# Minibinder mutations against an SseB N-terminal domain protein

The target is an SseB protein N-terminal domain-containing protein from Pseudonocardiaceae; the sequence used may be one domain of it.

Target sequence: MTAPYQKPPVTEAMREQAKMMPNSWLPVAFDLDQDGTLQSNEVMGRYRVDIYGEITDEYVPNPRYLALPPPPVSAELRELARSHAGGWVEVVDPAHSGPDVPPSAVVGRYPVDSTGSIVELFEANPDYRPSPLALGWPVPRSELEAIMQRAHIGQGDMDDVRQAALTAELVLPADPTRPEGEHLVPRDGADRRIVDAFVADSATPEDWPPHWQRLTGAAVAALVDKLGEPVDLLLHGAPDLRVQIPGNALRAAAQPS

Its site is a broad surface of strands and loops bordered by helices. The binder is an 81-residue minibinder.

Starting design: MSEIAKEAKKRLKGYTRSELPPKNGVKGELYTKKEDGVYKAYILYLKEDGEPKYLLPIKPNSSDNDDDVYNEILPLFDFLV

The two are predicted to dock like this:
Amino acid sequence: MTAPYQKPPVTEAMREQAKMMPNSWLPVAFDLDQDGTLQSNEVMGRYRVDIYGEITDEYVPNPRYLALPPPPVSAELRELARSHAGGWVEVVDPAHSGPDVPPSAVVGRYPVDSTGSIVELFEANPDYRPSPLALGWPVPRSELEAIMQRAHIGQGDMDDVRQAALTAELVLPADPTRPEGEHLVPRDGADRRIVDAFVADSATPEDWPPHWQRLTGAAVAALVDKLGEPVDLLLHGAPDLRVQIPGNALRAAAQPS
Amino acid sequence: MSEIAKEAKKRLKGYTRSELPPKNGVKGELYTKKEDGVYKAYILYLKEDGEPKYLLPIKPNSSDNDDDVYNEILPLFDFLV
């Protein structure tokens, strides 16, 4: 059993901020001094704030920040340990494959005693950058979804998302009054129109109109070019996975360099 | 105009506005500004009627371009709502 993440103590600064955020979630950050500015990559979790602005005991850790529990000792790791008596065995992030392991993919290490048995005194690697899979995201169904997951946790390159989207098959809303040919069905955004695209049928919402089409990202880019107005592409994966690509950036990625 | 709306208009002068798609019934907007190669940002939470509810100052980690900042903040907004 892995011990749950302990709740951070509630400070007066947190109580003051919570009074301004009734019936919402209060972000909790490690390095926040008292100027009120939240560091985006330091959010440890969120506290529920009630309708009176009082912090409750309902705390949700941020899976992108939470230090992972020591990894389980698998049969494969025990087998590897037998050839490392008196040394160490490294645990590699579950998303990594292949023999060349970058330092950021090493979760940590277990000591191995003189008999080749693992000593369960795990030494975490402070340079470890957990993959989405290690953080509890589902196994991605495609290369695009995998790249979107990395971008979502702040570890991805948006150029890779744009490139992967071009070759991916996307599920998009269709207008039932236009049964012929490929088309876009934008919706109004604040400044620009939005084209929703889902990475798989299972990512589509049940309460959405039941008319869908399937297009590659390259086909979408060509259709965006024909619209003559600025639009943004909002990619949807699962669960709660969203990445936005401006239409001009998608078009630029589609063009030869 | 509410006091929060007046304060938001004052603080957000010169910022670029972007929509955050609604999540869990909560509407929000992202405001960004790049100064000396460093981004500053706010999430503006909105009430159902579109009036400002709360202005959350954020220091993004990304510094390359607007798209990277947006896609850094979107999942944070989704987590906070």

At the start, binder strand 4 and the following loop run along target residues T37 to N41. Binder helix 2 stretches from target M158 and P246 to target R46 and P61, while strand 1 meets target A190 and D191.

All structures and outcomes here are computed rather than measured, with each effect inferred by comparing predicted interfaces. Each mutant is made from, and compared with, the parent, meaning the best design so far. Mutated positions always belong to the binder.

## 1. V81->F

V81->F, at the binder's C-terminus, is predicted to bind far worse. Valine only grazes target W25 and R46, and the phenylalanine mutant cannot be placed reliably on the target. The chain end may have little room for a ring. The starting design remains the parent.

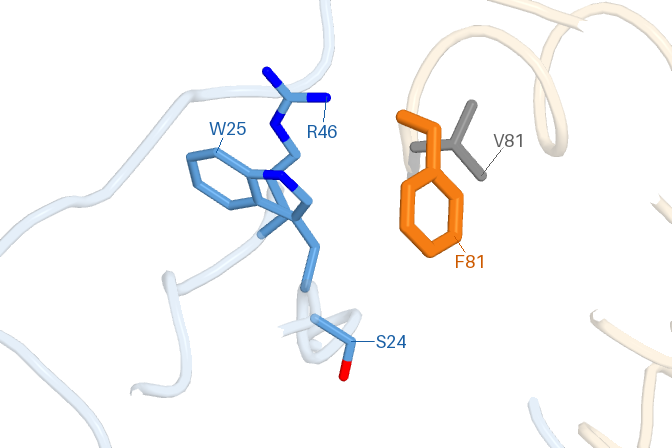
V81->F beside target S24, W25 and R46, with the old side chain gray, the new one orange and target residues blue. In every panel, a dashed line is a polar contact in that particular model; the description keeps to bonds found in a majority of the models.

## 2. I58->V, P60->K, L76->K, L80->K

Together, I58->V, P60->K, L76->K and L80->K give a large predicted loss and are discarded. In the parent, I58 of strand 4 rests on target S40, which loop residue P60 brushes. On helix 2, L76 lies against target S40 and V43, and L80 against target P27. The mutant has no dependable binding mode. Placing lysines on largely nonpolar contacts is a plausible cause, but no single mutation can be blamed.

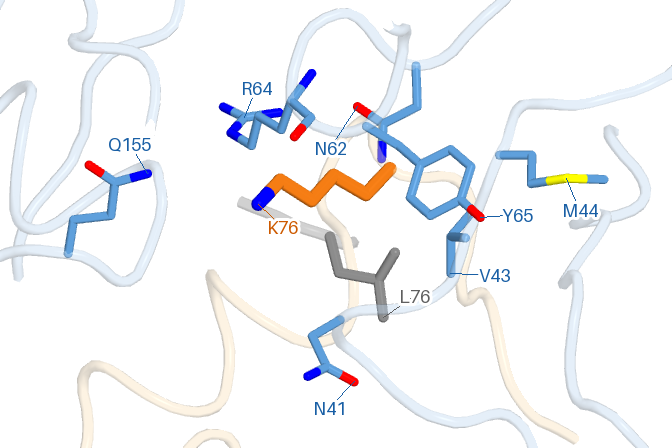
L76->K, with the mutant laid onto the parent's pose, near target N41, V43, M44 and R64.

## 3. P75->A

P75->A, in helix 2, leaves predicted binding about the same and is not kept. Alanine meets target H152 just as proline does. Elsewhere, the backbone of binder P22 gains a hydrogen bond to target R242, and that of binder N61 loses one to target S40. Alanine generally suits a helix better, but alone it shows no advantage here.

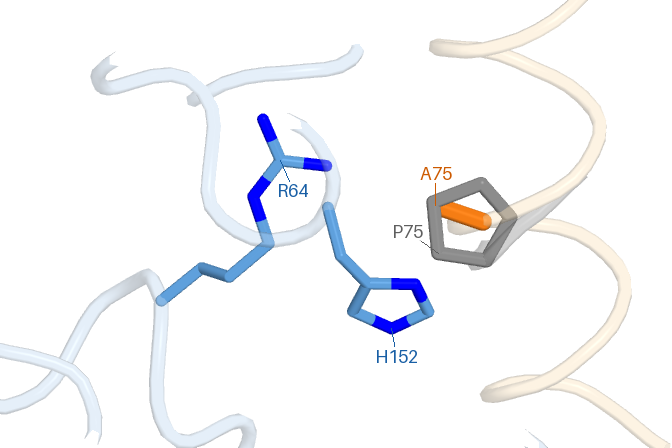
P75->A with target R64 and H152.

## 4. D36->N

No change in affinity is expected from D36->N. Neither side chain at this loop position engages the target consistently, which probably explains why removing the charge matters so little. The parent stays.

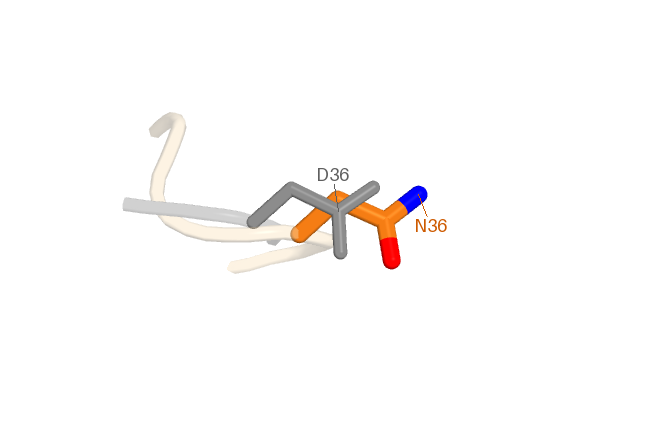
D36->N, with no target residue close enough to draw.

## 5. F79->T

The F79->T mutant is predicted to bind about as well as the parent. Late in helix 2, phenylalanine nestles against target G45, R46 and V60 to P63, and its backbone hydrogen-bonds to target R46. Threonine makes no lasting contact, and the binder docks differently. Because the comparison is between distinct arrangements, it does not show that the ring is dispensable in the original one. F79 is retained.

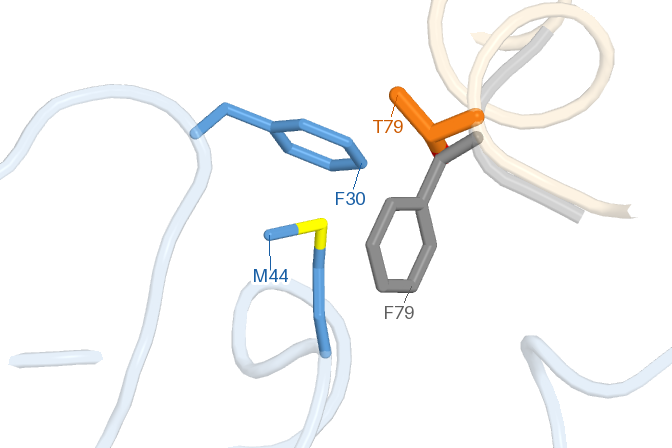
F79->T, with the parent laid onto the new pose, near target F30 and M44.

## 6. D68->Q

D68->Q, early in helix 2, is neutral for predicted affinity. Aspartate skims target M158, and the longer glutamine extends this faint contact to target G156 and D157. Neighbouring binder D67 gains a salt bridge with target R162, without a net benefit. The mutation is dropped.

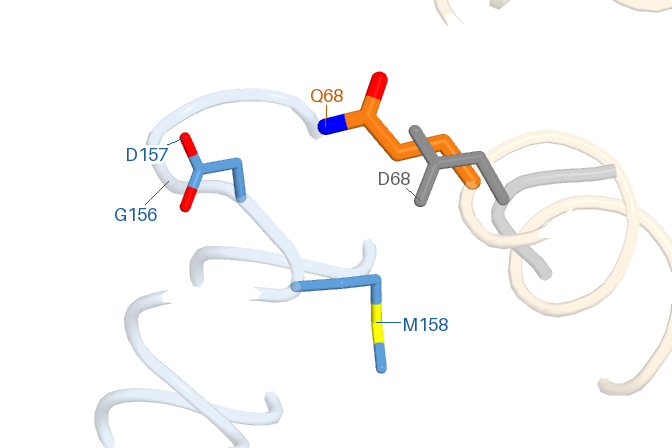
D68->Q beside target G156, D157 and M158.

## 7. E19->D, K59->R, L74->V, P75->A

Combining E19->D, K59->R, L74->V and P75->A brings no appreciable predicted change. Binder R59 preserves the lysine's backbone hydrogen bonds with target L38 and S40 and its contact with target Q39, and adds a salt bridge to target D33.

The shortened side chains give up contacts: D19 in strand 1 leaves target G189 and A190, V74 loses a marginal contact with target R242, and A75 trades target H152 for a light touch on target R64. Gains and losses may cancel. The parent is unchanged.

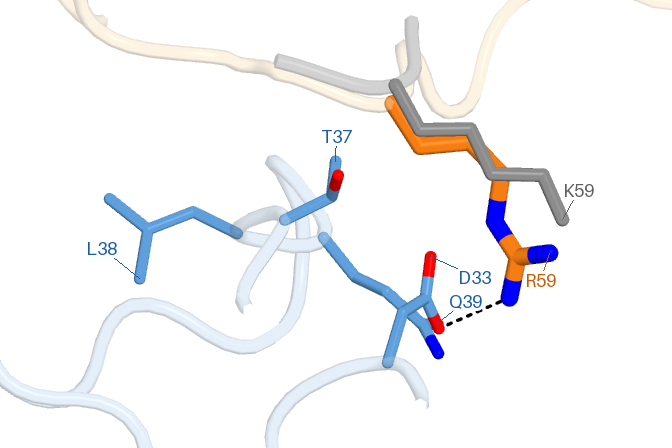
K59->R with target D33, T37, L38 and Q39.

## 8. L80->W

With L80->W, at the end of helix 2, expected affinity stays roughly level. Leucine sits against target P27, whereas tryptophan contacts and hydrogen-bonds to target N62 in a different pose. As at position 79, a change here comes with a rearranged complex but no advantage. L80 stays.

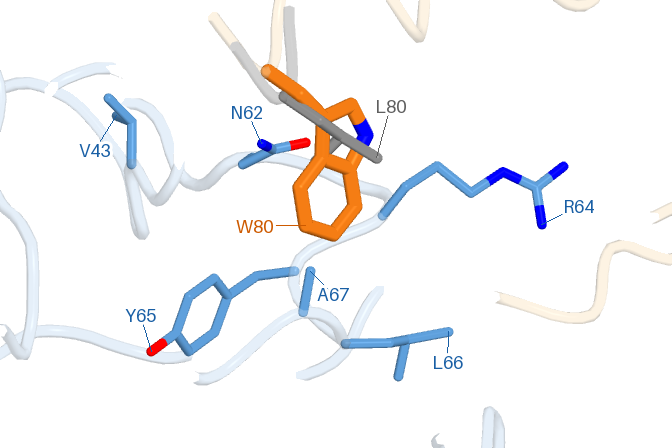
L80->W, with the parent laid onto the new pose, near target V43, N62, R64 and Y65.

## 9. E29->Y, Y54->F, D67->M, P75->A

The set E29->Y, Y54->F, D67->M and P75->A is predicted to bind better and becomes the parent. In strand 2, Y29 reaches target A190, where glutamate had no regular partner. In strand 4, F54 lacks the hydroxyl and loses the hydrogen bond to target Q17, shifting from target M20 and M21 to M21 and S24.

On helix 2, D67 lay against target P246, while M67 also covers target M158, R162 and I245, a mostly nonpolar patch that should suit methionine. A75 still meets target H152. New hydrogen bonds join binder P22 to target R242 and binder D68 to the backbone of target M158. Broader nonpolar contact may explain the gain, but credit cannot be divided; only P75->A has been tried alone, and it was neutral.

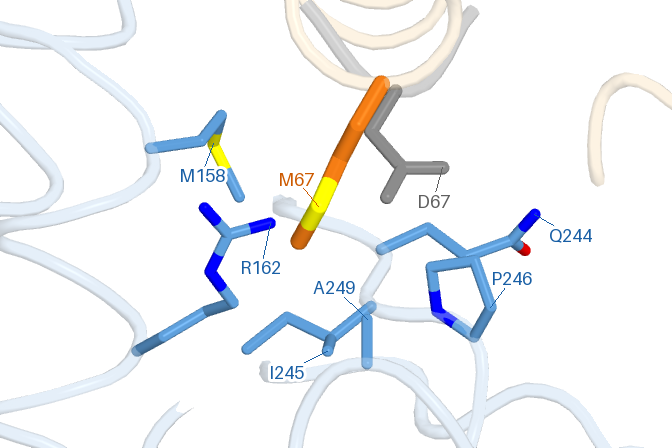
D67->M among target M158, R162, I245 and P246.

## 10. K23->H

Predicted binding is essentially unaffected by K23->H. In the current parent this loop lysine leans on target D240, and histidine does likewise, suggesting that the contact does not need a full positive charge. K23 is kept.

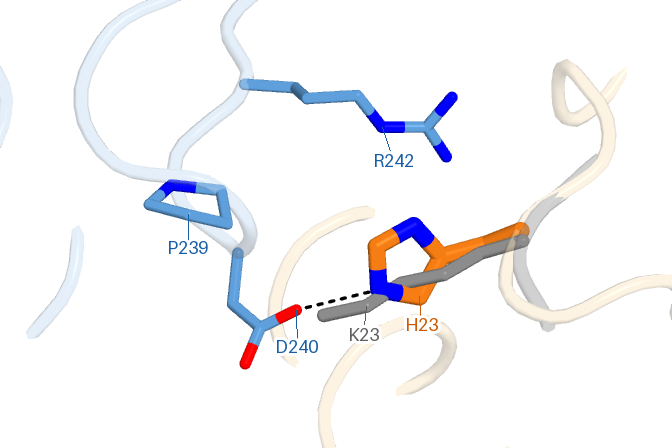
K23->H near target P239, D240 and R242.

## 11. E72->Y

E72->Y, in helix 2, is expected to reduce affinity and is rejected. Glutamate hydrogen-bonds to target S40, while tyrosine lies against target G154 instead. Binder L56 gains contact with target M21, but binder K23 leaves target D240, and binder K53 and P57 lose their hydrogen bonds to target P22 and L38, respectively. The ring seems both to remove a polar link and to unsettle distant parts of the interface.

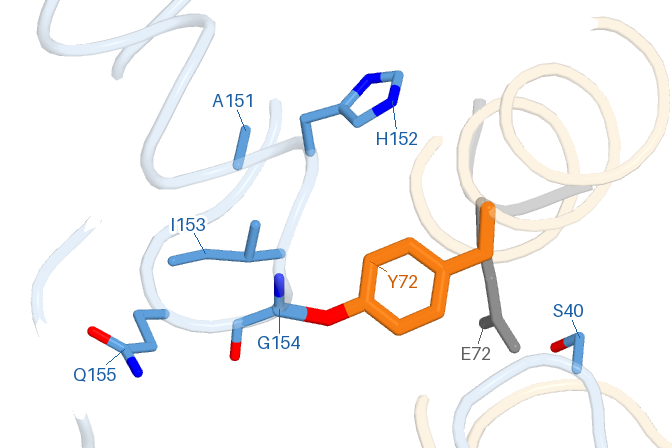
E72->Y with target S40, H152 and G154.

## 12. V81->L

V81->L gives a predicted loss, so valine stays. In place of valine's glancing contacts with target W25 and R46, leucine makes a backbone hydrogen bond to target W25. The contacts do not explain the result, although both larger residues tried here fare worse, which hints at a size limit.

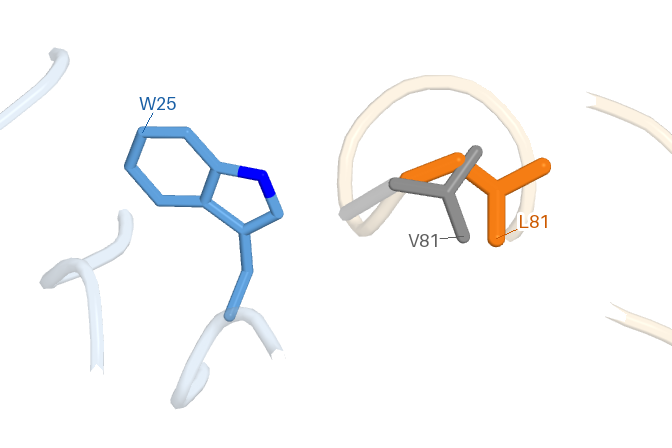
V81->L beside target W25.

## 13. D78->E

The D78->E mutant is predicted to bind worse and is set aside. From helix 2, aspartate forms a salt bridge with target R242, whereas glutamate finds no stable partner despite its identical charge. Binder P21 also loses its contact with target L234 and its backbone hydrogen bond to target R242, and binder E19 leaves target G189. The shorter acid may hold the arginine where the binder's loop can also reach it.

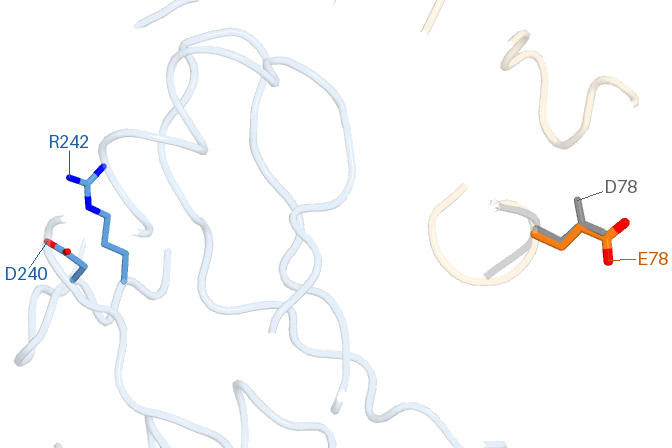
D78->E near target D240 and R242.

## 14. G28->A

G28->A, in strand 2, is expected to enhance affinity and is carried forward. Neither residue has a persistent contact with the target. Binder P21 settles against target R242 while binder M67 slips off target R162, an exchange that offers no clear explanation. Alanine restricts the backbone more than glycine, so it may help indirectly by steadying the strand.

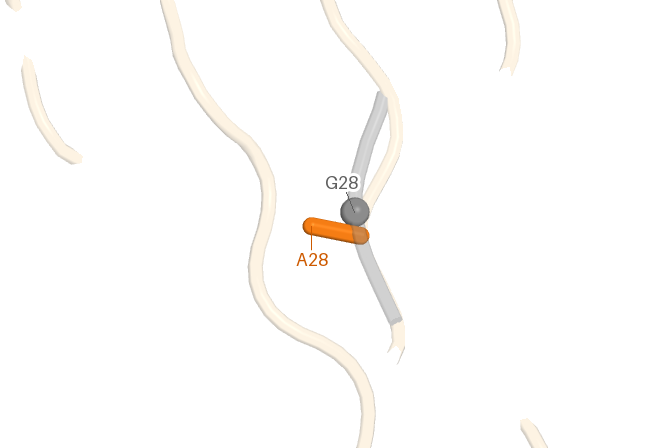
G28->A, with no target residue within drawing range.

## 15. Y70->F

Y70->F, in helix 2, yields a predicted gain and is adopted. Both rings lie against target Q244. The tyrosine hydrogen-bonded to that residue in the starting design but no longer does in the parent, so removing its hydroxyl may spare the cost of desolvating an unpaired group. The other changes do not explain the gain: binder P21 loses its packing against target R242, and binder K53 and P57 lose hydrogen bonds to target S24 and L38, respectively.

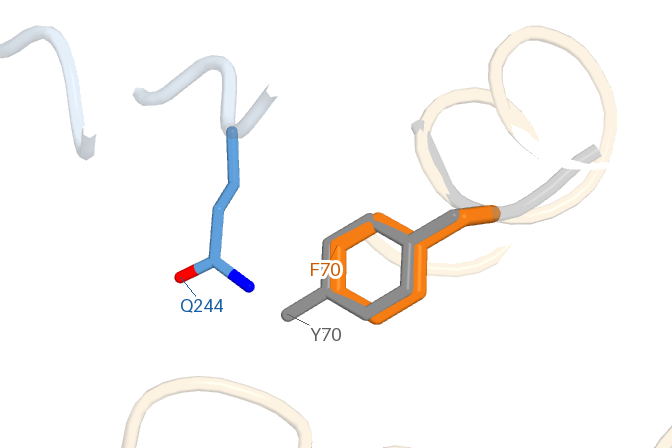
Y70->F beside target Q244.

## The final design and what the target favors

The best design carries G28->A, E29->Y, Y54->F, D67->M, Y70->F and P75->A. It is predicted to bind far better than the start, with a confidently modelled interface.

Final design: MSEIAKEAKKRLKGYTRSELPPKNGVKAYLYTKKEDGVYKAYILYLKEDGEPKFLLPIKPNSSDNDMDVFNEILALFDFLV

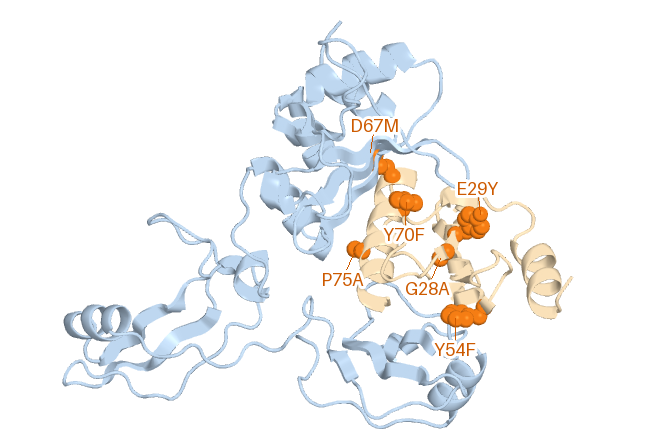
The final complex, with the target pale blue, the binder pale orange and side chains that differ from the start as orange spheres.

The predictions favor a largely nonpolar face on binder helix 2: methionine at 67 against target M158, I245 and P246, phenylalanine at 70 over target Q244, and L76, F79 and L80 further along. Alanine is favored over glycine at 28, outside the contact surface. Binder M67, the aromatics Y29 and F54, and A75 are supported only as a group.

Polar contacts appear to set the alignment. The modelled interface pairs a short acid at binder 78 with target R242, glutamate at 72 with target S40, and the backbone at 59 with target L38 and S40. Binder R17 keeps a salt bridge to target D191, though its importance is untested.

The predictions argue against lengthening the acid at 78, placing tyrosine at 72, enlarging V81, or making the combined change that puts lysines at 76 and 80. The single substitutions tried at 79 and 80 move the binder without a predicted gain.